Q: The target is a bacterial short-chain dehydrogenase.

Target sequence: MALLPHLKQGSKVANITSRMGSIADNGSGGYYGYRMSKAALNIASVSLAKDLLPKGVAVGIIHPGFVQTDMVGGAGDISADTAASRIKTRIDELTLETSGTFWHSNGEVLPW

Starting minibinder sequence: SPRAPVPLGPDSIQLVVDGDGRTVYLPDADSPDGYRPIPVDRLDEAVRNLRRYLRRHPDEDPDIRRAQRQNLAILRGFKRMQ

Predicted starting complex, target first:
């Protein structure tokens, strides 16, 4: 099913990506496949933001944080409930003026 | 072409909030389009689909699988907020 028929003026799109896809923030190297996947999503999301702006649709590009899972040994800085709440806040605050911004779920602007 | 607006990898979630409702797009190997649109009020289906994907791809890159488990946890968090 194509996305465009569901989008109307006032619609919002939020793509959950990762700071691991940031070129500027890559101090450690490694993780080639994962970093490439998230970098590709980041650039595609920017193109989407540009394409949807004339349609009145805002696009958020959101790193969720380092989120705890329910797996044994599940490392993470924040709970899943915190991440979900923060992402909802970013979507609620998302406007056409902020469309195409790369956010940490905590409200920080991240570098590309 | 009018498909999912970005190519989503197996470690990605796309949330769509329209004027009348909200839709989540998730990768779905069983879907003809490779993606499954799921209304936000039916997040149980999104959770089941991602769990099924994880089960079917046990040999994927561990970092990608960690991200998928993270996404699963986030979807459950959204469900609990309802």
């Amino acid at each position: 099913m194509a996305l465009l028929p569901h989008l109307k003026q006032g619609s919002k799109v939020a793509n959950i990506t990762s700071r691991m896809g940031s070129i500027a923030d890559n101090g450690s190297g490694g993780y080639y496949g994962y970093r490439m996947s998230k970098a590709a999503l980041n650039i595609a999301s920017v193109s989407l933001a540009k394409d949807l702006l004339p349609k009145g649709v805002a696009v958020g590009i959101i790193h969720p944080g380092f989120v705890q899972t329910d797996m044994v040994g599940g490392a993470g800085d924040i709970s899943a409930d915190t991440a979900a709440s923060r992402i909802k806040t970013r979507i609620d605050e998302l406007t056409l003026e902020t469309s195409g911004t790369f956010w940490h779920s905590n409200g920080e602007v991240l570098p590309w | 072409s009018p498909r999912a607006p970005v190519p989503l990898g197996p470690d990605s979630i796309q949330l769509v909030v329209d004027g009348d409702g909200r839709t989540v797009y998730l990768p779905d190997a069983d879907s003809p389009d490779g993606y499954r649109p799921i209304p936000v009020d039916r997040l149980d289906e999104a959770v089941r689909n991602l769990r099924r994907y994880l089960r079917r791809h046990p040999d994927e890159d561990p970092d990608i699988r960690r991200a998928q488990r993270q996404n699963l946890a986030i979807l459950r968090g959204f469900k609990r907020m309802q």

All structures and outcomes here are model predictions, untested by experiment. What does the binder swap L15F do?

A: It is predicted to be beneficial and enters the working design. This first-strand position keeps its backbone hydrogen bond to target A14, and the ring now rests against target I16 and I91, probably covering that hydrophobic patch more fully than leucine. Binder R22 also gains a salt bridge to target D92.

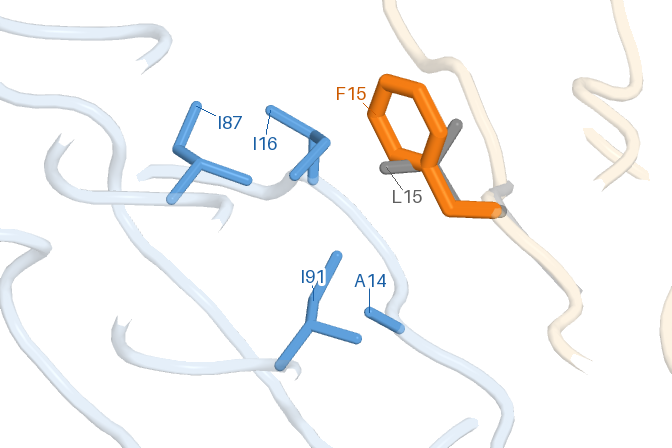
L15F, with the old side chain gray, the new one orange, and target A14, I16, I87 and I91 blue. Each close-up shows one of several predicted models, with close polar atoms joined by dashes; the text counts only contacts that most of the models share.

Q: What about Y35S+Q70E?

A: The pair is predicted to be neutral and is left out. Position 35, in the third strand, has no lasting target contact either way. In the second helix, glutamate 70 lies against target V67 and hydrogen-bonds to its backbone, as glutamine does.

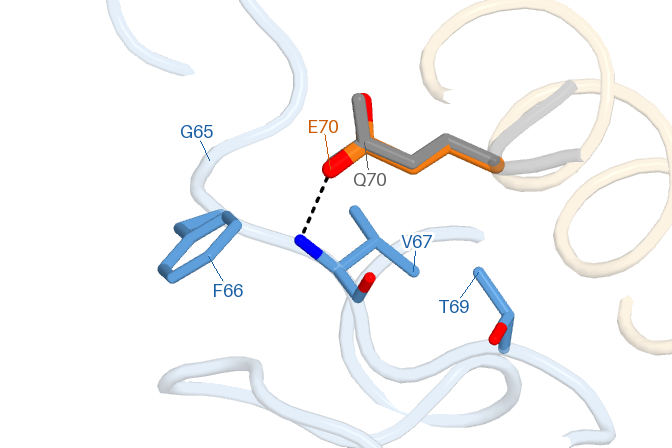
Q70E beside target G65, F66, V67 and T69.

Q: And Q14K+V16I, in the first strand?

A: The modelled interface deteriorates sharply. Lysine keeps the hydrogen bond to target N15 but trades target V13 for L3, while isoleucine turns valine's faint contacts into packing with target L3, L7 and V13. Binder P5 and D11 lose their packing against target L48 and K38, so the larger residues may disturb the preceding loop. Neither swap can be blamed alone.

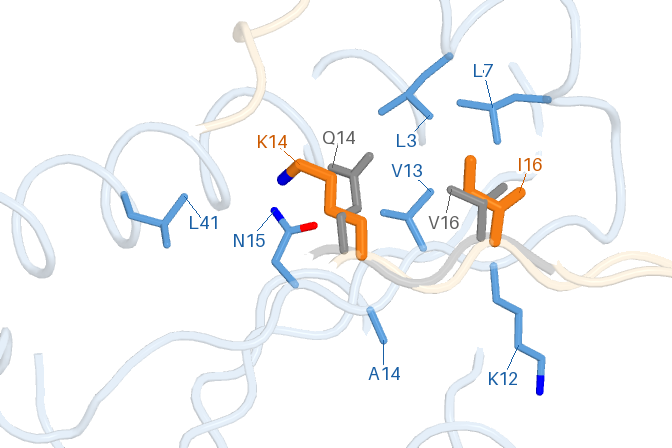
Q14K+V16I among target L3, L7, V13 and N15.

Q: How does P2Q+R80W fare?

A: Predicted binding is reduced. Loop position 2 loses its light touch on target L4 and H6. In the second helix, tryptophan lies against target D81 but cannot keep arginine's salt bridge, a plausible cost that this trial does not isolate.

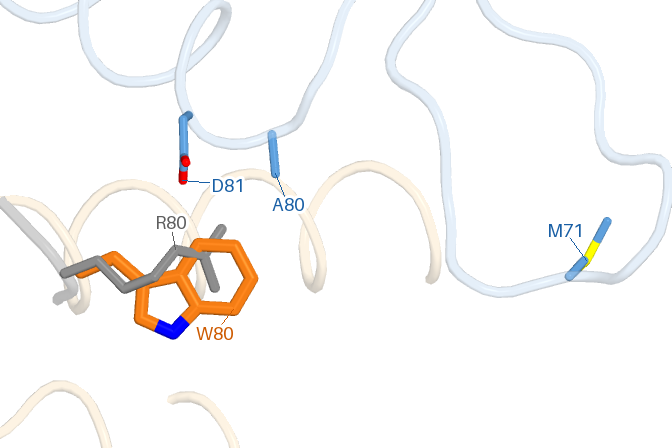
R80W near target M71, A80 and D81.

Q: What happens with V17H, in the first strand?

A: Predicted binding is essentially unchanged, so valine stays. Histidine keeps the backbone hydrogen bond to target K12 and adds contact with target I91, but binder R22 loses its salt bridge to target D92. The gains and losses may cancel.

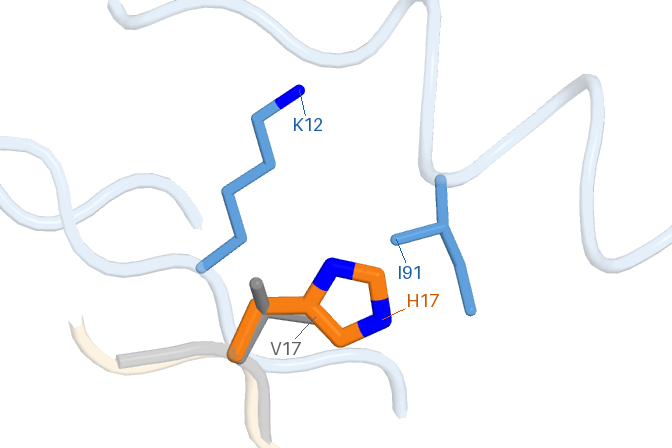
V17H with target K12 and I91.

Q: And V17I at the same position?

A: It is predicted to be deleterious. The backbone bond persists, isoleucine presses against target K12 and I91, and binder R22 again loses its salt bridge. Histidine loses that too, so the contacts do not explain the difference.

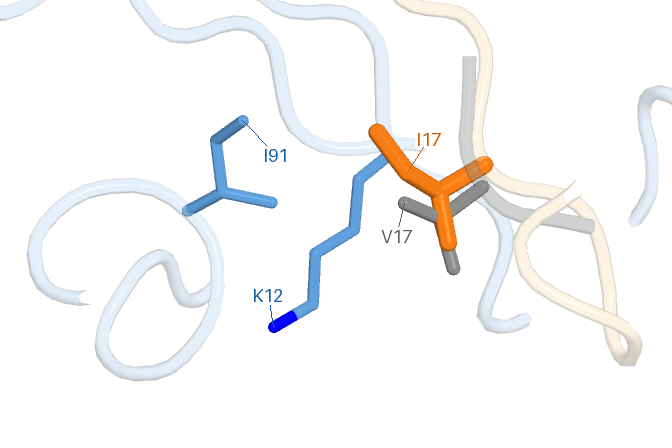
V17I with target K12 and I91.

Q: What does D63Y do in the second helix?

A: It is predicted to destabilize the complex. Tyrosine meets target Y31 and Y34 just as aspartate does, while binder P5 loses contact with target L48. The extra bulk finds no new partner and may alter how the binder sits.

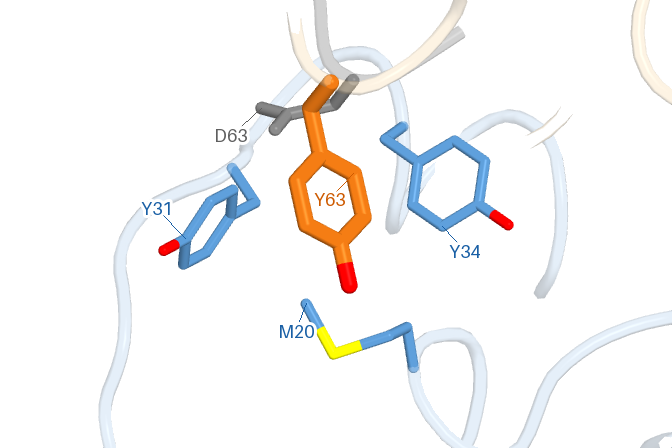
D63Y near target M20, Y31 and Y34.

Q: What about Q14M+D63L?

A: This is a predicted loss. Methionine touches target L3, V13 and N15 but lacks glutamine's hydrogen bond to N15, and leucine keeps the contacts with target Y31 and Y34. Binder D11 also loses its hydrogen bond to target S37. The missing polar contacts may matter, though the swaps cannot be separated.

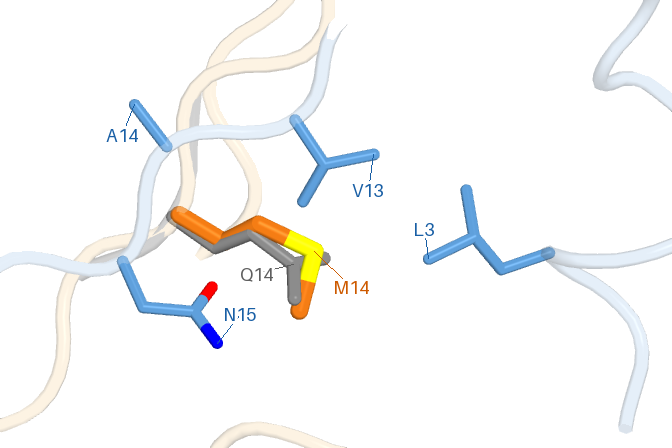
Q14M alongside target L3, V13, A14 and N15.

Q: How does S12L+N71P turn out?

A: Predicted binding is greatly reduced. At loop position 12, leucine settles against target L41, which serine only grazes, but binder D11 loses its hydrogen bonds to target S37 and K38. Position 71 gives up a faint contact with target I16. Proline lacks a backbone NH and may distort the second helix, though it is not tried alone.

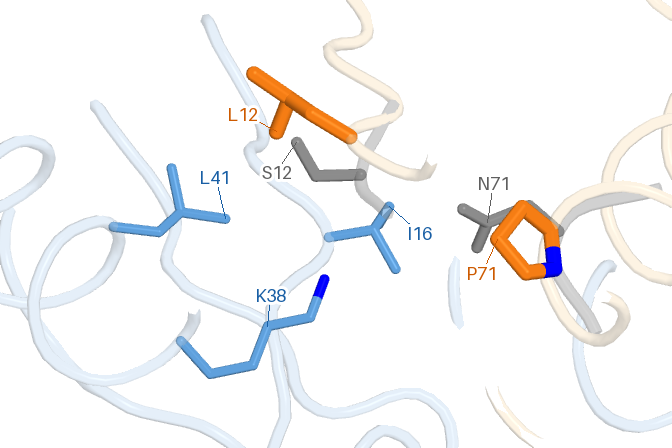
S12L+N71P with target I16, K38 and L41.

Q: And I74Q, further along that helix?

A: It brings a large predicted loss. Isoleucine nestles among target P64, V67 and I87, whereas glutamine retains only P64 and the binder shifts. A polar amide probably suits this hydrophobic site poorly.

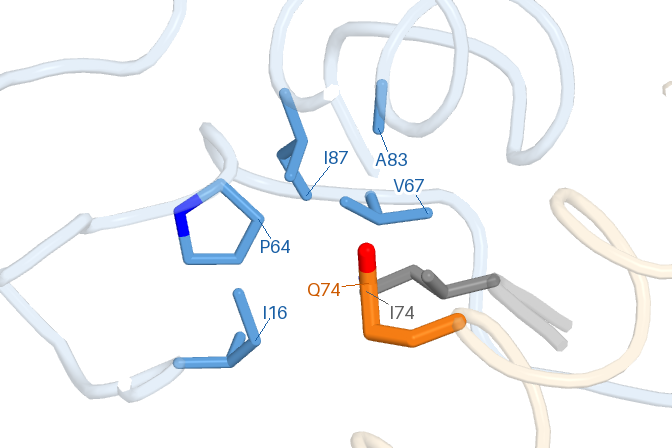
I74Q amid target I16, P64, V67, A83 and I87.

Q: What does D18N do?

A: It is predicted to be neutral and is not kept. This loop residue preserves its hydrogen bond to target S11 and adds one to the backbone of target H6. The new bond may simply replace one with water.

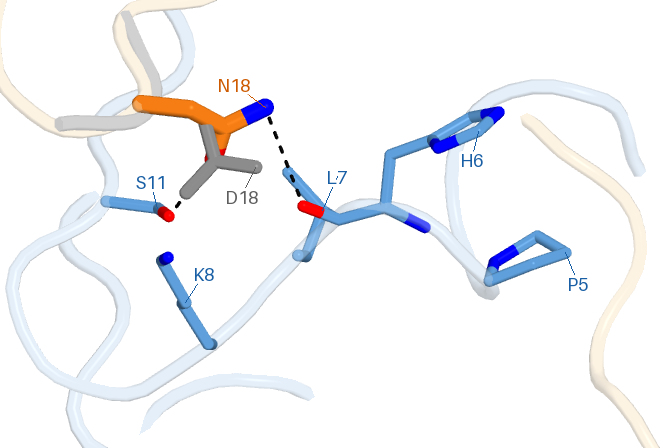
D18N near target H6, L7, K8 and S11.

Q: What about G77L, in the second helix?

A: The modelled interface deteriorates. Glycine just skims target A80, D81 and A84. Leucine sits against target A84, but the binder docks differently, suggesting too little room for it in the original arrangement.

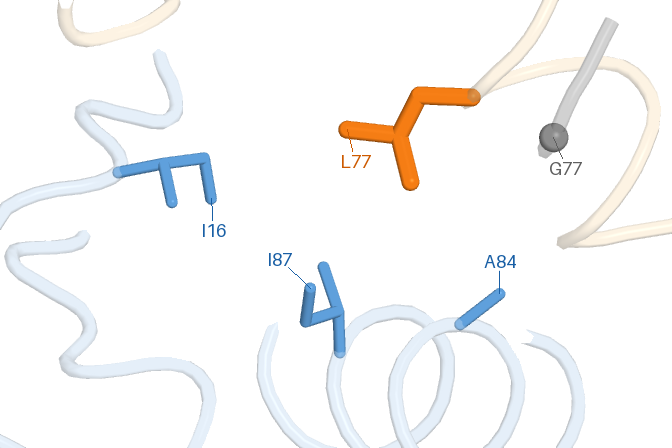
G77L with target I16, A84 and I87, the old binder overlaid on the new pose.

Q: How does S12E+V17D fare?

A: The modelled interface improves, and both swaps join L15F in the working design. Replacing serine's glancing contacts, glutamate forms a salt bridge with target K38 and lies along target L41. Aspartate keeps the backbone bond to target K12, and binder D20 regains a salt bridge to target K8. Better charge pairing may outweigh binder D11's lost hydrogen bonds to target S37 and K38, but neither swap earns sole credit.

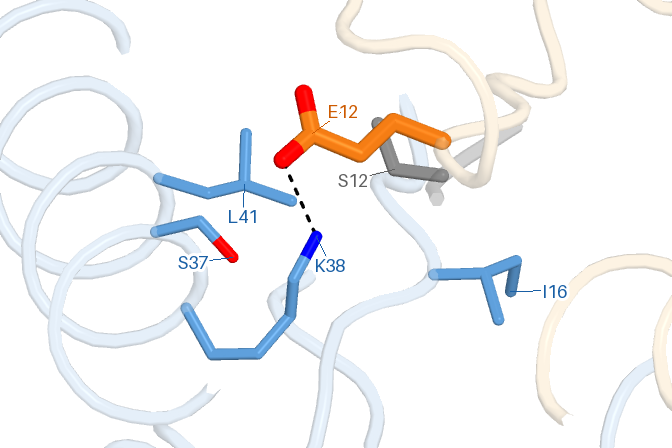
S12E beside target I16, S37, K38 and L41.

Q: What happens with D11N+G77E?

A: The pair is predicted to destabilize the complex severely. Asparagine trades loop position 11's salt bridge with target K38 for a backbone hydrogen bond, and binder E12 loses its bridge too. Glutamate 77 pushes against target A80 and D81, bringing negative charges together. Either electrostatic change could contribute.

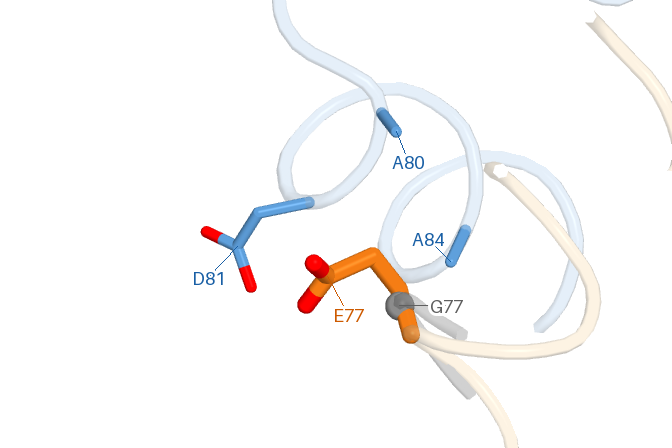
G77E facing target A80, D81 and A84.

Q: And D63N?

A: Predicted binding is about the same, so aspartate stays. The similarly sized asparagine keeps the contacts with target Y31 and Y34. Given the tyrosine and leucine trials, size seems to matter more here than charge.

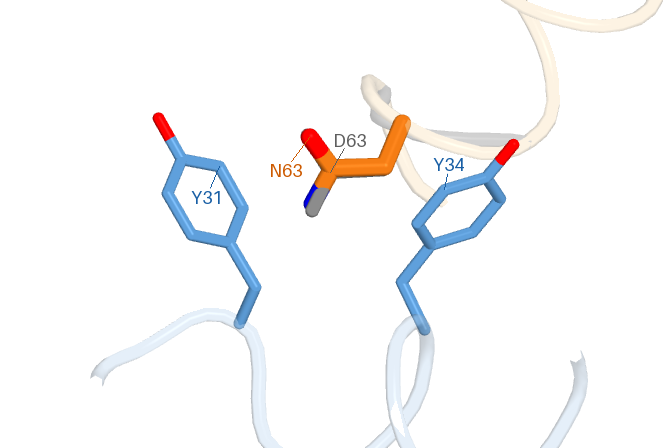
D63N against target Y31 and Y34.

Q: What does R22K do in the second strand?

A: It is predicted to be neutral, and arginine remains. Lysine loses both the contact with target I91 and the salt bridge to target D92. That suggests the bridge is dispensable, and an unlikely explanation for the outcomes at binder position 17.

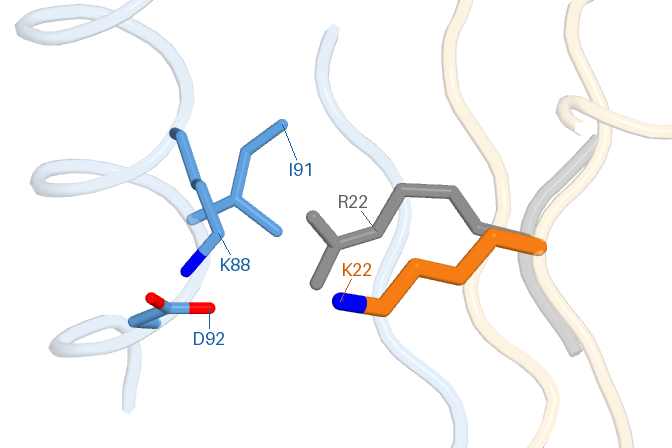
R22K near target K88, I91 and D92.

Q: What about I64V+G77A, both in the second helix?

A: There is no clear predicted gain or loss, and neither is kept. Valine only brushes target Y34, where isoleucine makes firm contact, while alanine fits more closely than glycine against target A80 and D81. The effects may both be small, or may offset each other.

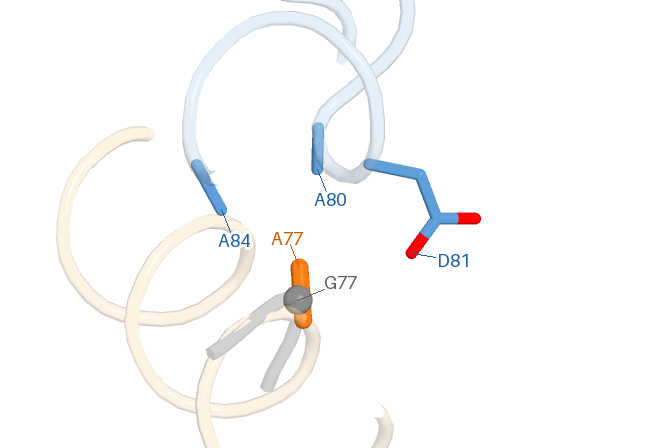
G77A facing target A80, D81 and A84.

Q: Which design is best overall?

A: The working design with S12E+L15F+V17D, a large predicted gain over the start, with a confidently modelled interface.

Final sequence: SPRAPVPLGPDEIQFVDDGDGRTVYLPDADSPDGYRPIPVDRLDEAVRNLRRYLRRHPDEDPDIRRAQRQNLAILRGFKRMQ

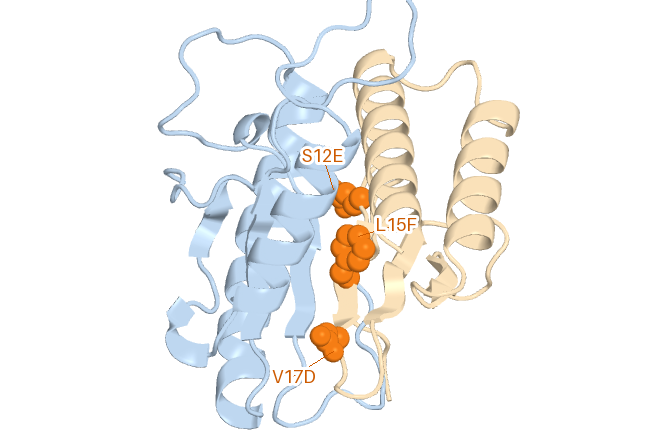
The whole final complex, with the target pale blue, the binder pale orange and the side chains changed by S12E+L15F+V17D as orange spheres.

Q: What does this target want from a binder?

A: The predictions favor a strand whose positions 13, 15 and 17 pair with the backbone of target I16, A14 and K12. Phenylalanine is preferred to leucine at 15, where it reaches target I16 and I91. Paired swaps also suggest acidic residues at binder 11 and 12, facing target K38, and glutamine at binder 14. Aspartate at binder 17 is supported only alongside S12E.

In the binder's second helix, they favor a hydrophobic residue at 74 against target P64, V67 and I87, compact aspartate or asparagine at 63, glycine or perhaps alanine at 77, and probably arginine at 80, opposite target D81.

They disfavor glutamine at binder 74, bulk at 63 or 77, and isoleucine at 17. With less certainty, since these come from paired swaps, they also argue against proline within the helix, an acid beside target D81, and giving up the salt bridges to target K38.